# A minibinder interface on a halobacterial DUF2267 domain

The target, a DUF2267 domain-containing protein from Halobacteria: MNYKEFIGHVQHRLEYGQFGHAVRTTRAVLTTLGERIQEGEATDLASPIPMEIDRYLTEVEHGQRFDYQEFLDRVAERDRGGVDGADANYRAQQVLAVVAADVPAGNLEKIRDQLPDDFEPLFDHLETPTK

The starting design, an 89-residue minibinder: GRKRRYIFFNGKDRYYEVSEEAFELVKEGMRLIDKGADADDPAFNRVINALMSLDNSRAIHFLFEYLEEKEEDSPRPIQIFEYDEEEEQ

Modelled complex:
Amino acid sequence: MNYKEFIGHVQHRLEYGQFGHAVRTTRAVLTTLGERIQEGEATDLASPIPMEIDRYLTEVEHGQRFDYQEFLDRVAERDRGGVDGADANYRAQQVLAVVAADVPAGNLEKIRDQLPDDFEPLFDHLETPTK
Amino acid sequence: GRKRRYIFFNGKDRYYEVSEEAFELVKEGMRLIDKGADADDPAFNRVINALMSLDNSRAIHFLFEYLEEKEEDSPRPIQIFEYDEEEEQ
């Protein structure tokens, strides 16, 4: 999936009227995810992702320890759209769903297994059968 | 004739040659950002839509890099420039 297609899918899933808003939400989610996971997992996850987007996962300070509420708080702050916790959760889920379409299931499973149980909502949408 | 070159510089280590049309659109996008446009600004998104019609993801990415760097305390010197090159006889 190329850059335009990746962001277009995020835009479609979130029903955004502007491509730029989808870029901002993608950055907010992937930067925060990159901060929470270890460098090796971020690099593995970023490998099949468009080069223009992979930097959001990889060019951050990795391995920060925070809970899912703090994850959502960071996403909400970075998206700047007046986002509350429920909106941040939904946006994170939809971005991760687009990631999952490009990424081997094993890479996401490794990340899911390493995160605390309160992060399970992030993966809920990925239980849908793949095509 | 003359040959005019149009260049994007990522502020670090990469130069990209682009078409005049992409260059003028990116120049307008950067002008809007300099005046305070963000990712939701309608005029900015009209520039993005024009670049999408050209299928120019590099130019779109370049503009978002420029927008993002404006948030940094010490932004990279992302810039564009143009020059004339001598034409062969």

The target site is largely helical, with Tyr3, Lys4 and the stretch from Phe19 to Arg27 lying alongside a patch that runs from Met51 to Tyr56. Loop residues Gln18 and Arg80 also take part. All structures here are predicted, and the outcomes are computed from them rather than measured. Each step makes substitutions in the working design, the best binder so far, and is compared with it.

## The central helices and neighboring loops

The first step, M52L/N56Q/E68D, is computed to be favorable and becomes the working design. In binder helix 2, Leu52 packs on target Lys4 and Phe19 as methionine did, while position 56 stays off the target. In helix 3, the shorter Asp68 gives up target Arg55 and Tyr56 for a salt bridge with Arg27. The pose shifts, bringing binder Phe9 and Lys12 onto target Met51. No single substitution can be credited.

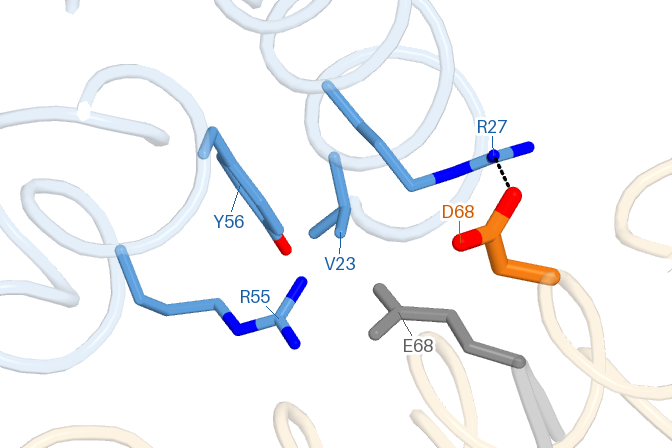
E68D near target Arg27, Arg55 and Tyr56, with the old side chain gray, the new one orange and target residues blue. Only one of the repeated predictions is pictured each time, with dashes for its possible hydrogen bonds; the text counts only contacts that most of the models share.

For A39S/N45W/F64Y, the predicted effect is strongly negative. Binder Ala39 had contacted target His21 and Arg24, Asn45 lay on Gln18, and Phe64 covered Gly20, Val23 and Arg24. The variant cannot be placed confidently, so any of the three may be responsible.

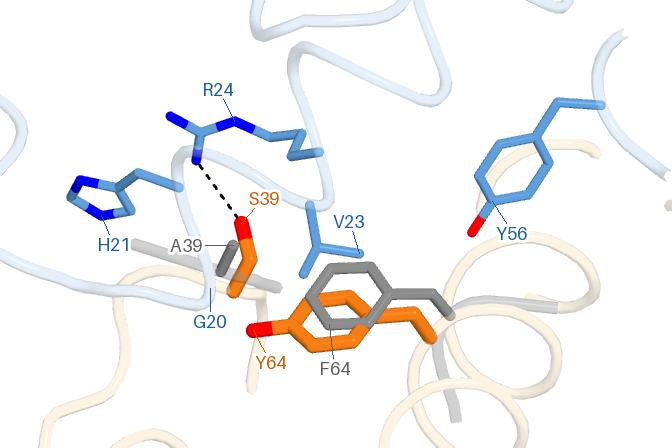
F64Y and A39S beside target Gly20, His21, Val23 and Arg24.

A39L alone has a positive predicted effect and is carried forward. This binder loop position loses its backbone hydrogen bond to target His21 but now packs across Gly20, His21 and Arg24, while binder Ile48 and Phe64 settle on target Phe19. Leucine plausibly fills the space that glycine leaves on the target helix.

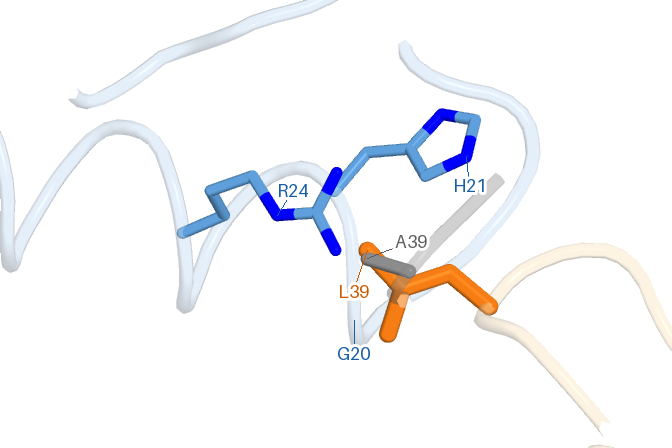
A39L with target Gly20, His21 and Arg24.

K12P/Y16M/F64Q is computed to be strongly unfavorable. Proline loses the binder lysine's packing on target Met51 and its salt bridge with Asp54, and position 16 loses a marginal Met51 contact. Where binder Phe64 spanned target Phe19, Gly20 and Val23, glutamine reaches only Val23. A polar amide probably suits this nonpolar patch poorly, though the step does not isolate it.

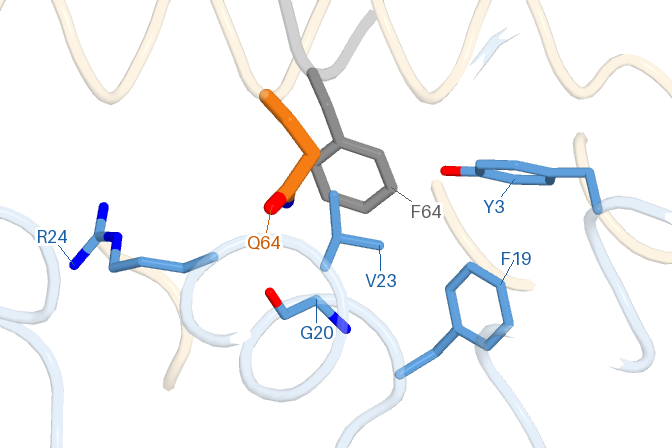
F64Q near target Phe19, Gly20 and Val23.

With L52Y, the predicted effect is strongly negative. Binder Leu52 had packed between target Lys4 and Phe19, with a backbone hydrogen bond to Lys4, and tyrosine leaves no reliable model of the complex. A space that accepts methionine and leucine may be too tight for a rigid ring.

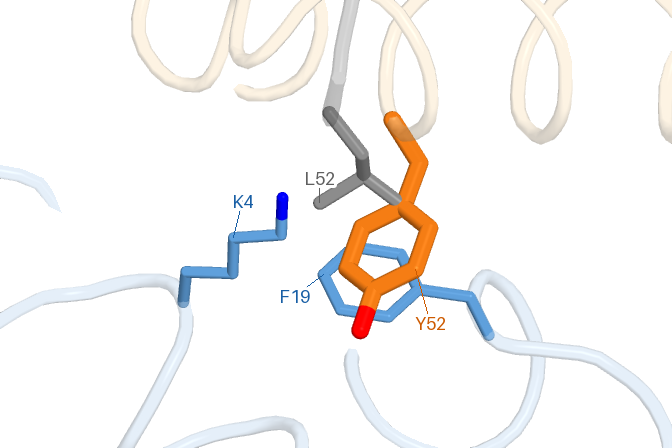
L52Y beside target Lys4 and Phe19.

## The sheet edge and the adjoining helical face

Y16F is computed to be essentially neutral, and the working design stands. Tyrosine in binder strand 2 only grazes target Met51, and phenylalanine makes no lasting contact, so the hydroxyl appears dispensable.

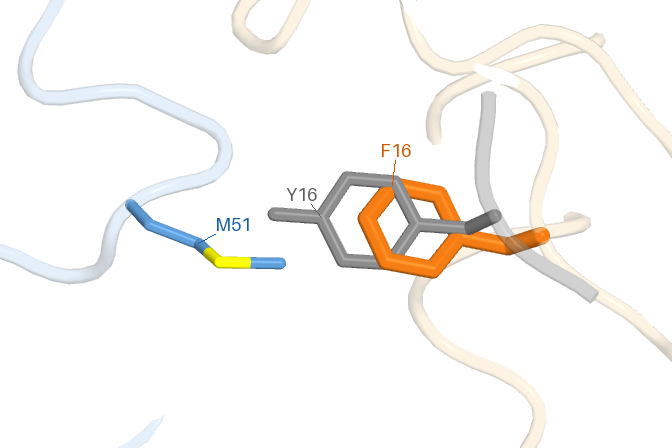
Y16F near target Met51.

The predicted effect of D55H is negative. Both side chains at this binder loop position merely brush target Lys4, but binder Phe9 and Lys12 come away from target Met51. Removing a negative charge near the lysine may matter, although the local contacts do not explain that distant loss.

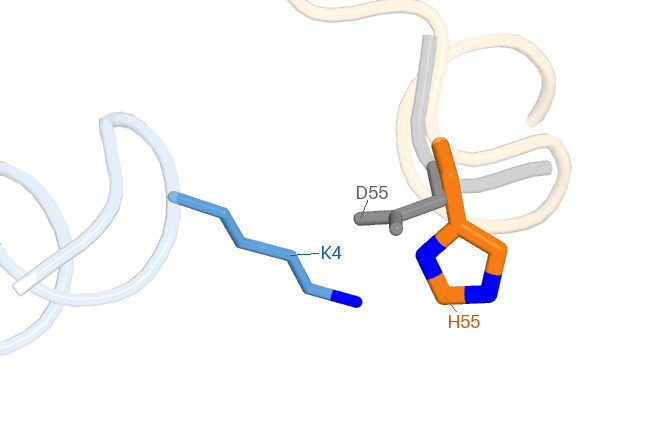
D55H near target Lys4.

F9Y/R58I/R76N is computed to be highly unfavorable. In binder strand 1, Tyr9 loses phenylalanine's packing on target Met51 and Glu52. Ile58 loses arginine's faint contact with the same pair, and position 76 remains away from the target. The pose shifts, perhaps because an added hydroxyl or a lost positive charge unsettles this edge.

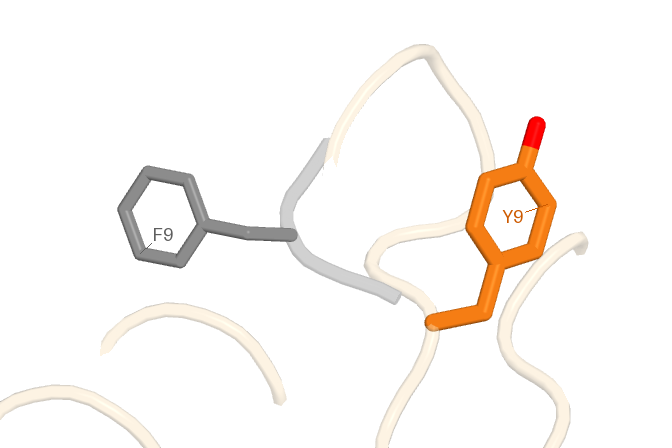
F9Y, with the old binder laid onto the new pose and no target residue close enough to draw.

For E65V/E71K, the predicted effect is negative. In binder helix 3, Glu65 had formed a salt bridge with target Arg55 and a hydrogen bond with Tyr56, whereas valine only packs on Arg55. Lys71 forfeits glutamate's salt bridges with target Arg24 and Arg80. Both substitutions remove acids facing arginines, a likely cause of the decline.

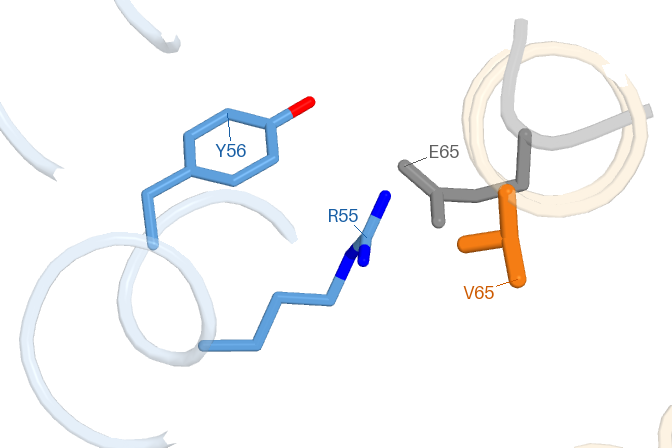
E65V with target Arg55 and Tyr56.

L52F/R76E has a large negative predicted effect. No dependable pose remains to show what replaces binder Leu52's packing on target Lys4 and Phe19. Since binder Arg76 had no stable target contact and tyrosine at 52 behaved similarly, the aromatic ring is the likelier cause.

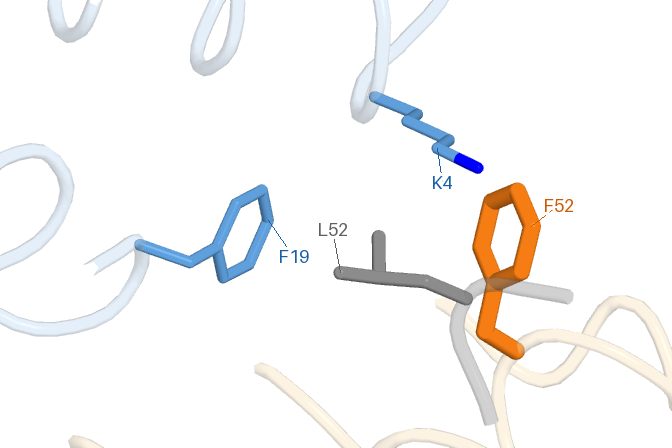
L52F beside target Lys4 and Phe19.

S57K/E65D is computed to be very unfavorable. In binder helix 3, Lys57 adds target Met51 to serine's contacts with Tyr3 and Glu52, while Asp65 leaves target Arg55 and Tyr56 for Arg27. The pose shifts and binder Phe9 and Lys12 lose target Met51. Crowding at 57 or insufficient reach at 65 could account for this.

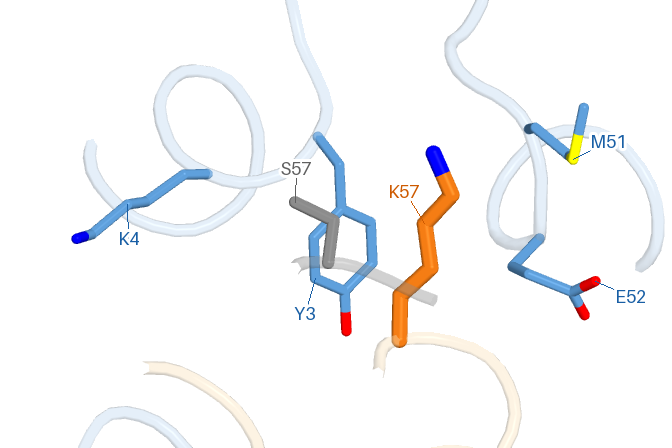
S57K among target Tyr3, Lys4, Met51 and Glu52.

The predicted effect of Y16R is negative. Arginine loses tyrosine's light touch on target Met51, and binder Phe9 and Lys12 also disengage from it. Because phenylalanine was tolerated, a ring at 16 may support this edge of the binder.

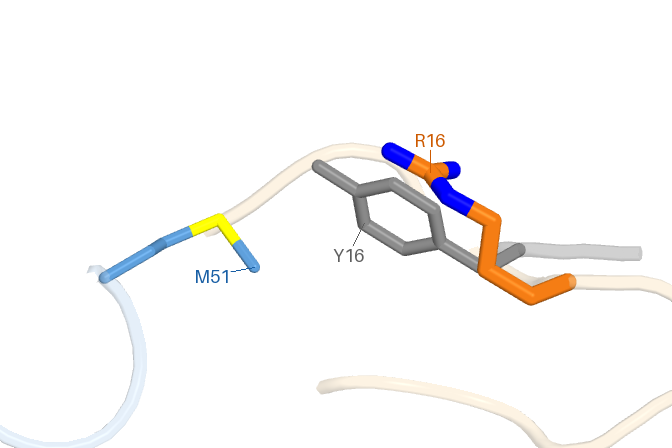
Y16R near target Met51.

K12R has no appreciable predicted effect and is not retained. Like lysine, arginine in this binder loop packs on target Met51 and pairs with Asp54. Either supplies a long aliphatic stem with a positive tip.

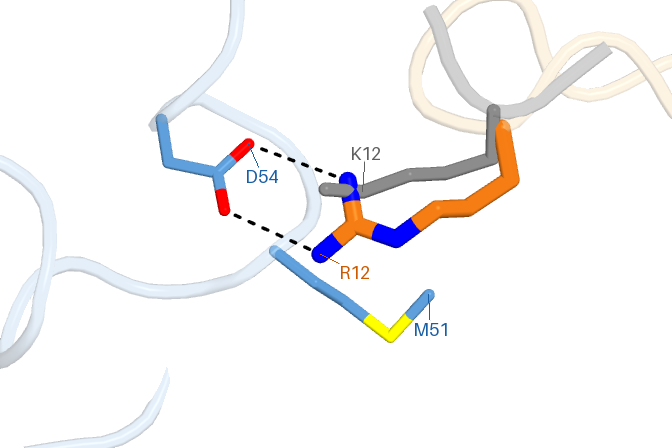
K12R with target Met51 and Asp54.

G11N is computed to be unfavorable. Binder Gly11 lies at the margin of target Arg55 and Glu59, while asparagine holds no contact, and neighboring Phe9 and Lys12 lose target Met51. The loop may rely on glycine's backbone freedom to position them.

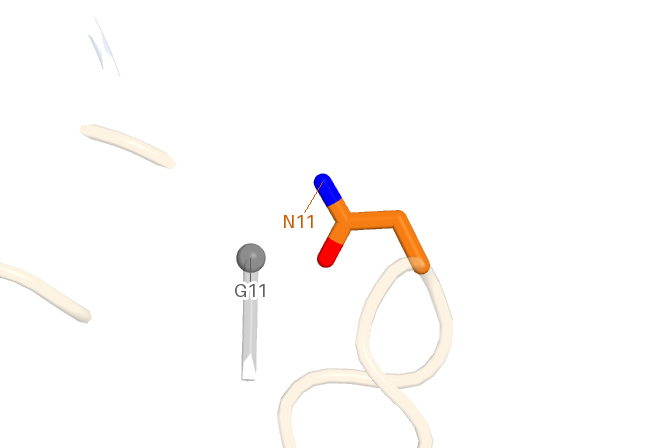
G11N, shown with the old binder superposed on the new pose and no target residue near enough to draw.

## The arginine flank and the surroundings of target Tyr3

For L39K, the predicted effect is negative. Lysine gains hydrogen bonds with target His21 and Gly81 but abandons leucine's packing on Gly20, and binder Phe64 leaves target Phe19. Nonpolar coverage seems worth more here than polar bonds, and a positive charge beside target Arg24 may add a penalty.

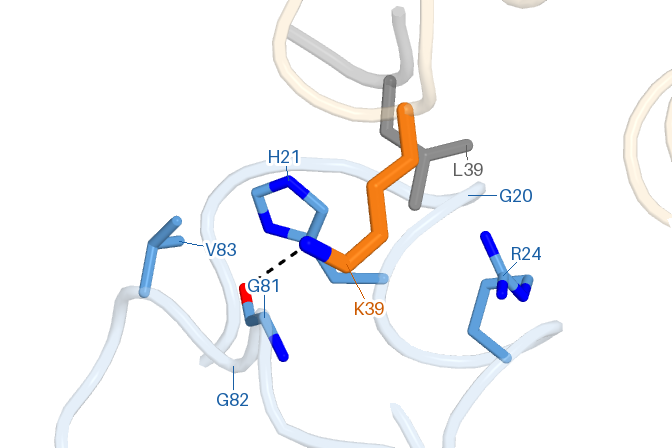
L39K with target Gly20, His21, Arg24 and Gly81.

N45A/E71D is computed to be strongly unfavorable. In binder helix 2, alanine loses asparagine's hydrogen bond and most of its packing with target Gln18. Asp71 keeps its charge but loses the salt bridges to target Arg24 and Arg80, suggesting that reach matters too. The two costs cannot be separated.

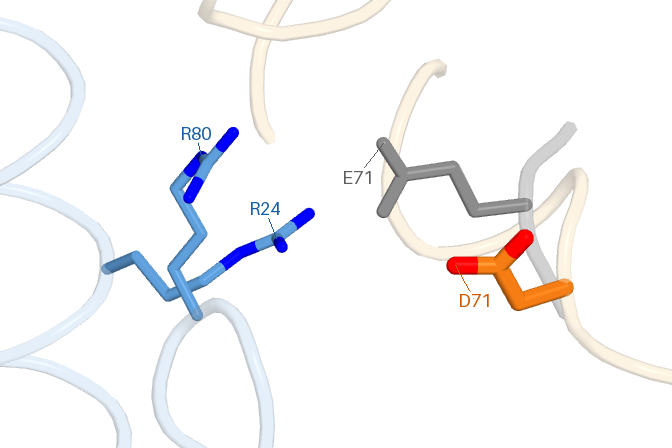
E71D near target Arg24 and Arg80.

I60G/E88L has a positive predicted effect and becomes the working design. Glycine removes binder Ile60's packing on target Tyr3 and Phe19, while position 88 is clear of the target before and after. Nearby, binder Ser57 gains packing on target Lys4, Arg58 a salt bridge with Glu52, and His61 a hydrogen bond to Tyr3. Removing bulk may let helix 3 seat more closely, although neither substitution is tested alone.

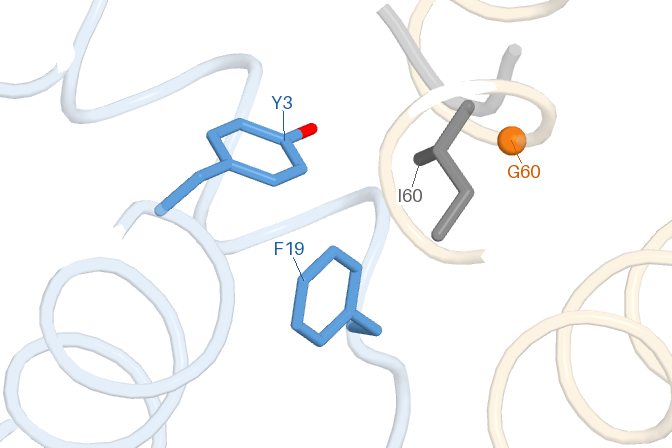
I60G beside target Tyr3 and Phe19.

K12L/A22V/D40E is computed to be highly unfavorable. Binder Leu12 still packs on target Met51 but cannot pair with Asp54. Binder Glu40 loses aspartate's hydrogen bond to target His21 and salt bridge with Arg80, and position 22 makes no target contact. The pose shifts, plausibly because polar anchors are lost on both flanks.

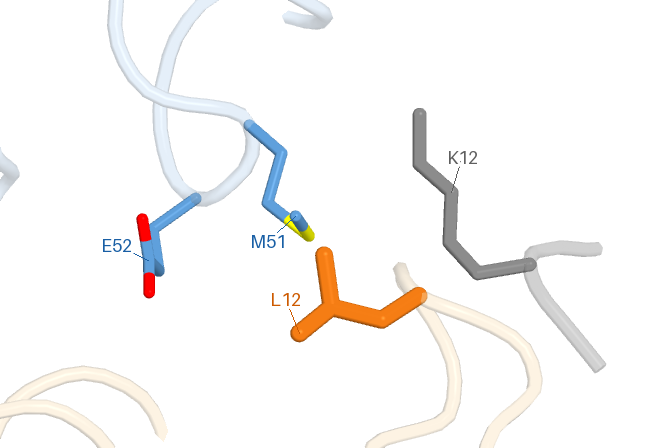
K12L near target Met51 and Glu52, with the old binder laid onto the new pose.

With H61F, the predicted effect is strongly negative. Binder His61 hydrogen-bonds to target Tyr3, Tyr56 and the Glu52 backbone. Phenylalanine retains packing on Tyr3 and Glu52 but makes none of these bonds, suggesting that this site needs the polar nitrogens of histidine's ring.

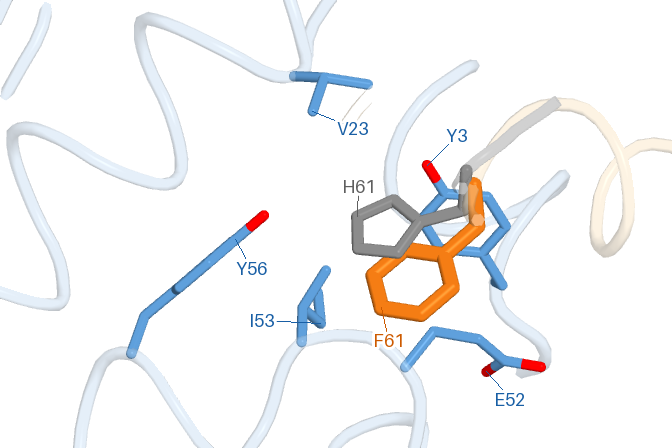
H61F among target Tyr3, Glu52 and Tyr56.

## What the target asks of a binder

The best design combines A39L/M52L/N56Q/I60G/E68D/E88L. It has a confidently modelled interface and is computed to be far more favorable than the start.

Its sequence: GRKRRYIFFNGKDRYYEVSEEAFELVKEGMRLIDKGADLDDPAFNRVINALLSLDQSRAGHFLFEYLDEKEEDSPRPIQIFEYDEEELQ

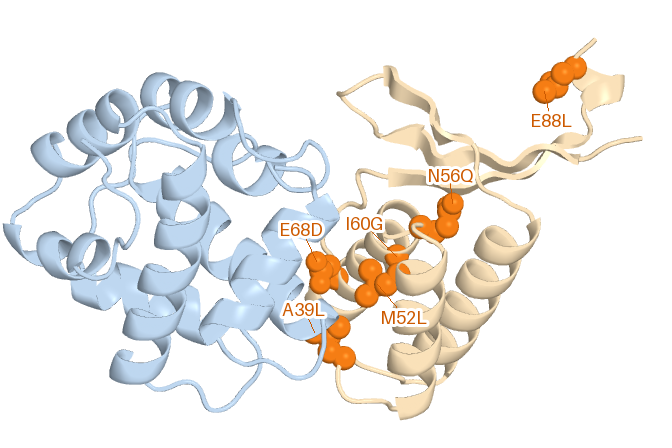
The final complex, with the target pale blue, the binder pale orange and side chains that differ from the start as orange spheres.

The predictions favor a nonpolar center, with binder Leu39, Ile48, Leu52 and Phe64 covering target Phe19, Gly20 and their neighbors. Beside it, binder His61 supplies hydrogen bonds to the target tyrosines, and Asn45 meets target Gln18. Glycine at binder position 60 and serine at 57 are favored, though only on evidence from combined substitutions.

On the flanks, the models favor complementary charges of suitable length. Binder Asp40, Glu65, Asp68, Glu71 and Glu72 face target Arg24, Arg27, Arg55 and Arg80, and binder Arg58 pairs with target Glu52. At target Met51 and Asp54, the preferred binder arrangement is Phe9, Gly11, lysine or arginine at 12, and an aromatic ring at 16.

The predictions argue against aromatic residues at binder position 52, lysine at 39, arginine at 16, asparagine at 11, histidine at 55 and phenylalanine at 61. Less directly, they also discourage replacing Phe64 or shortening or removing the glutamates at 65 and 71.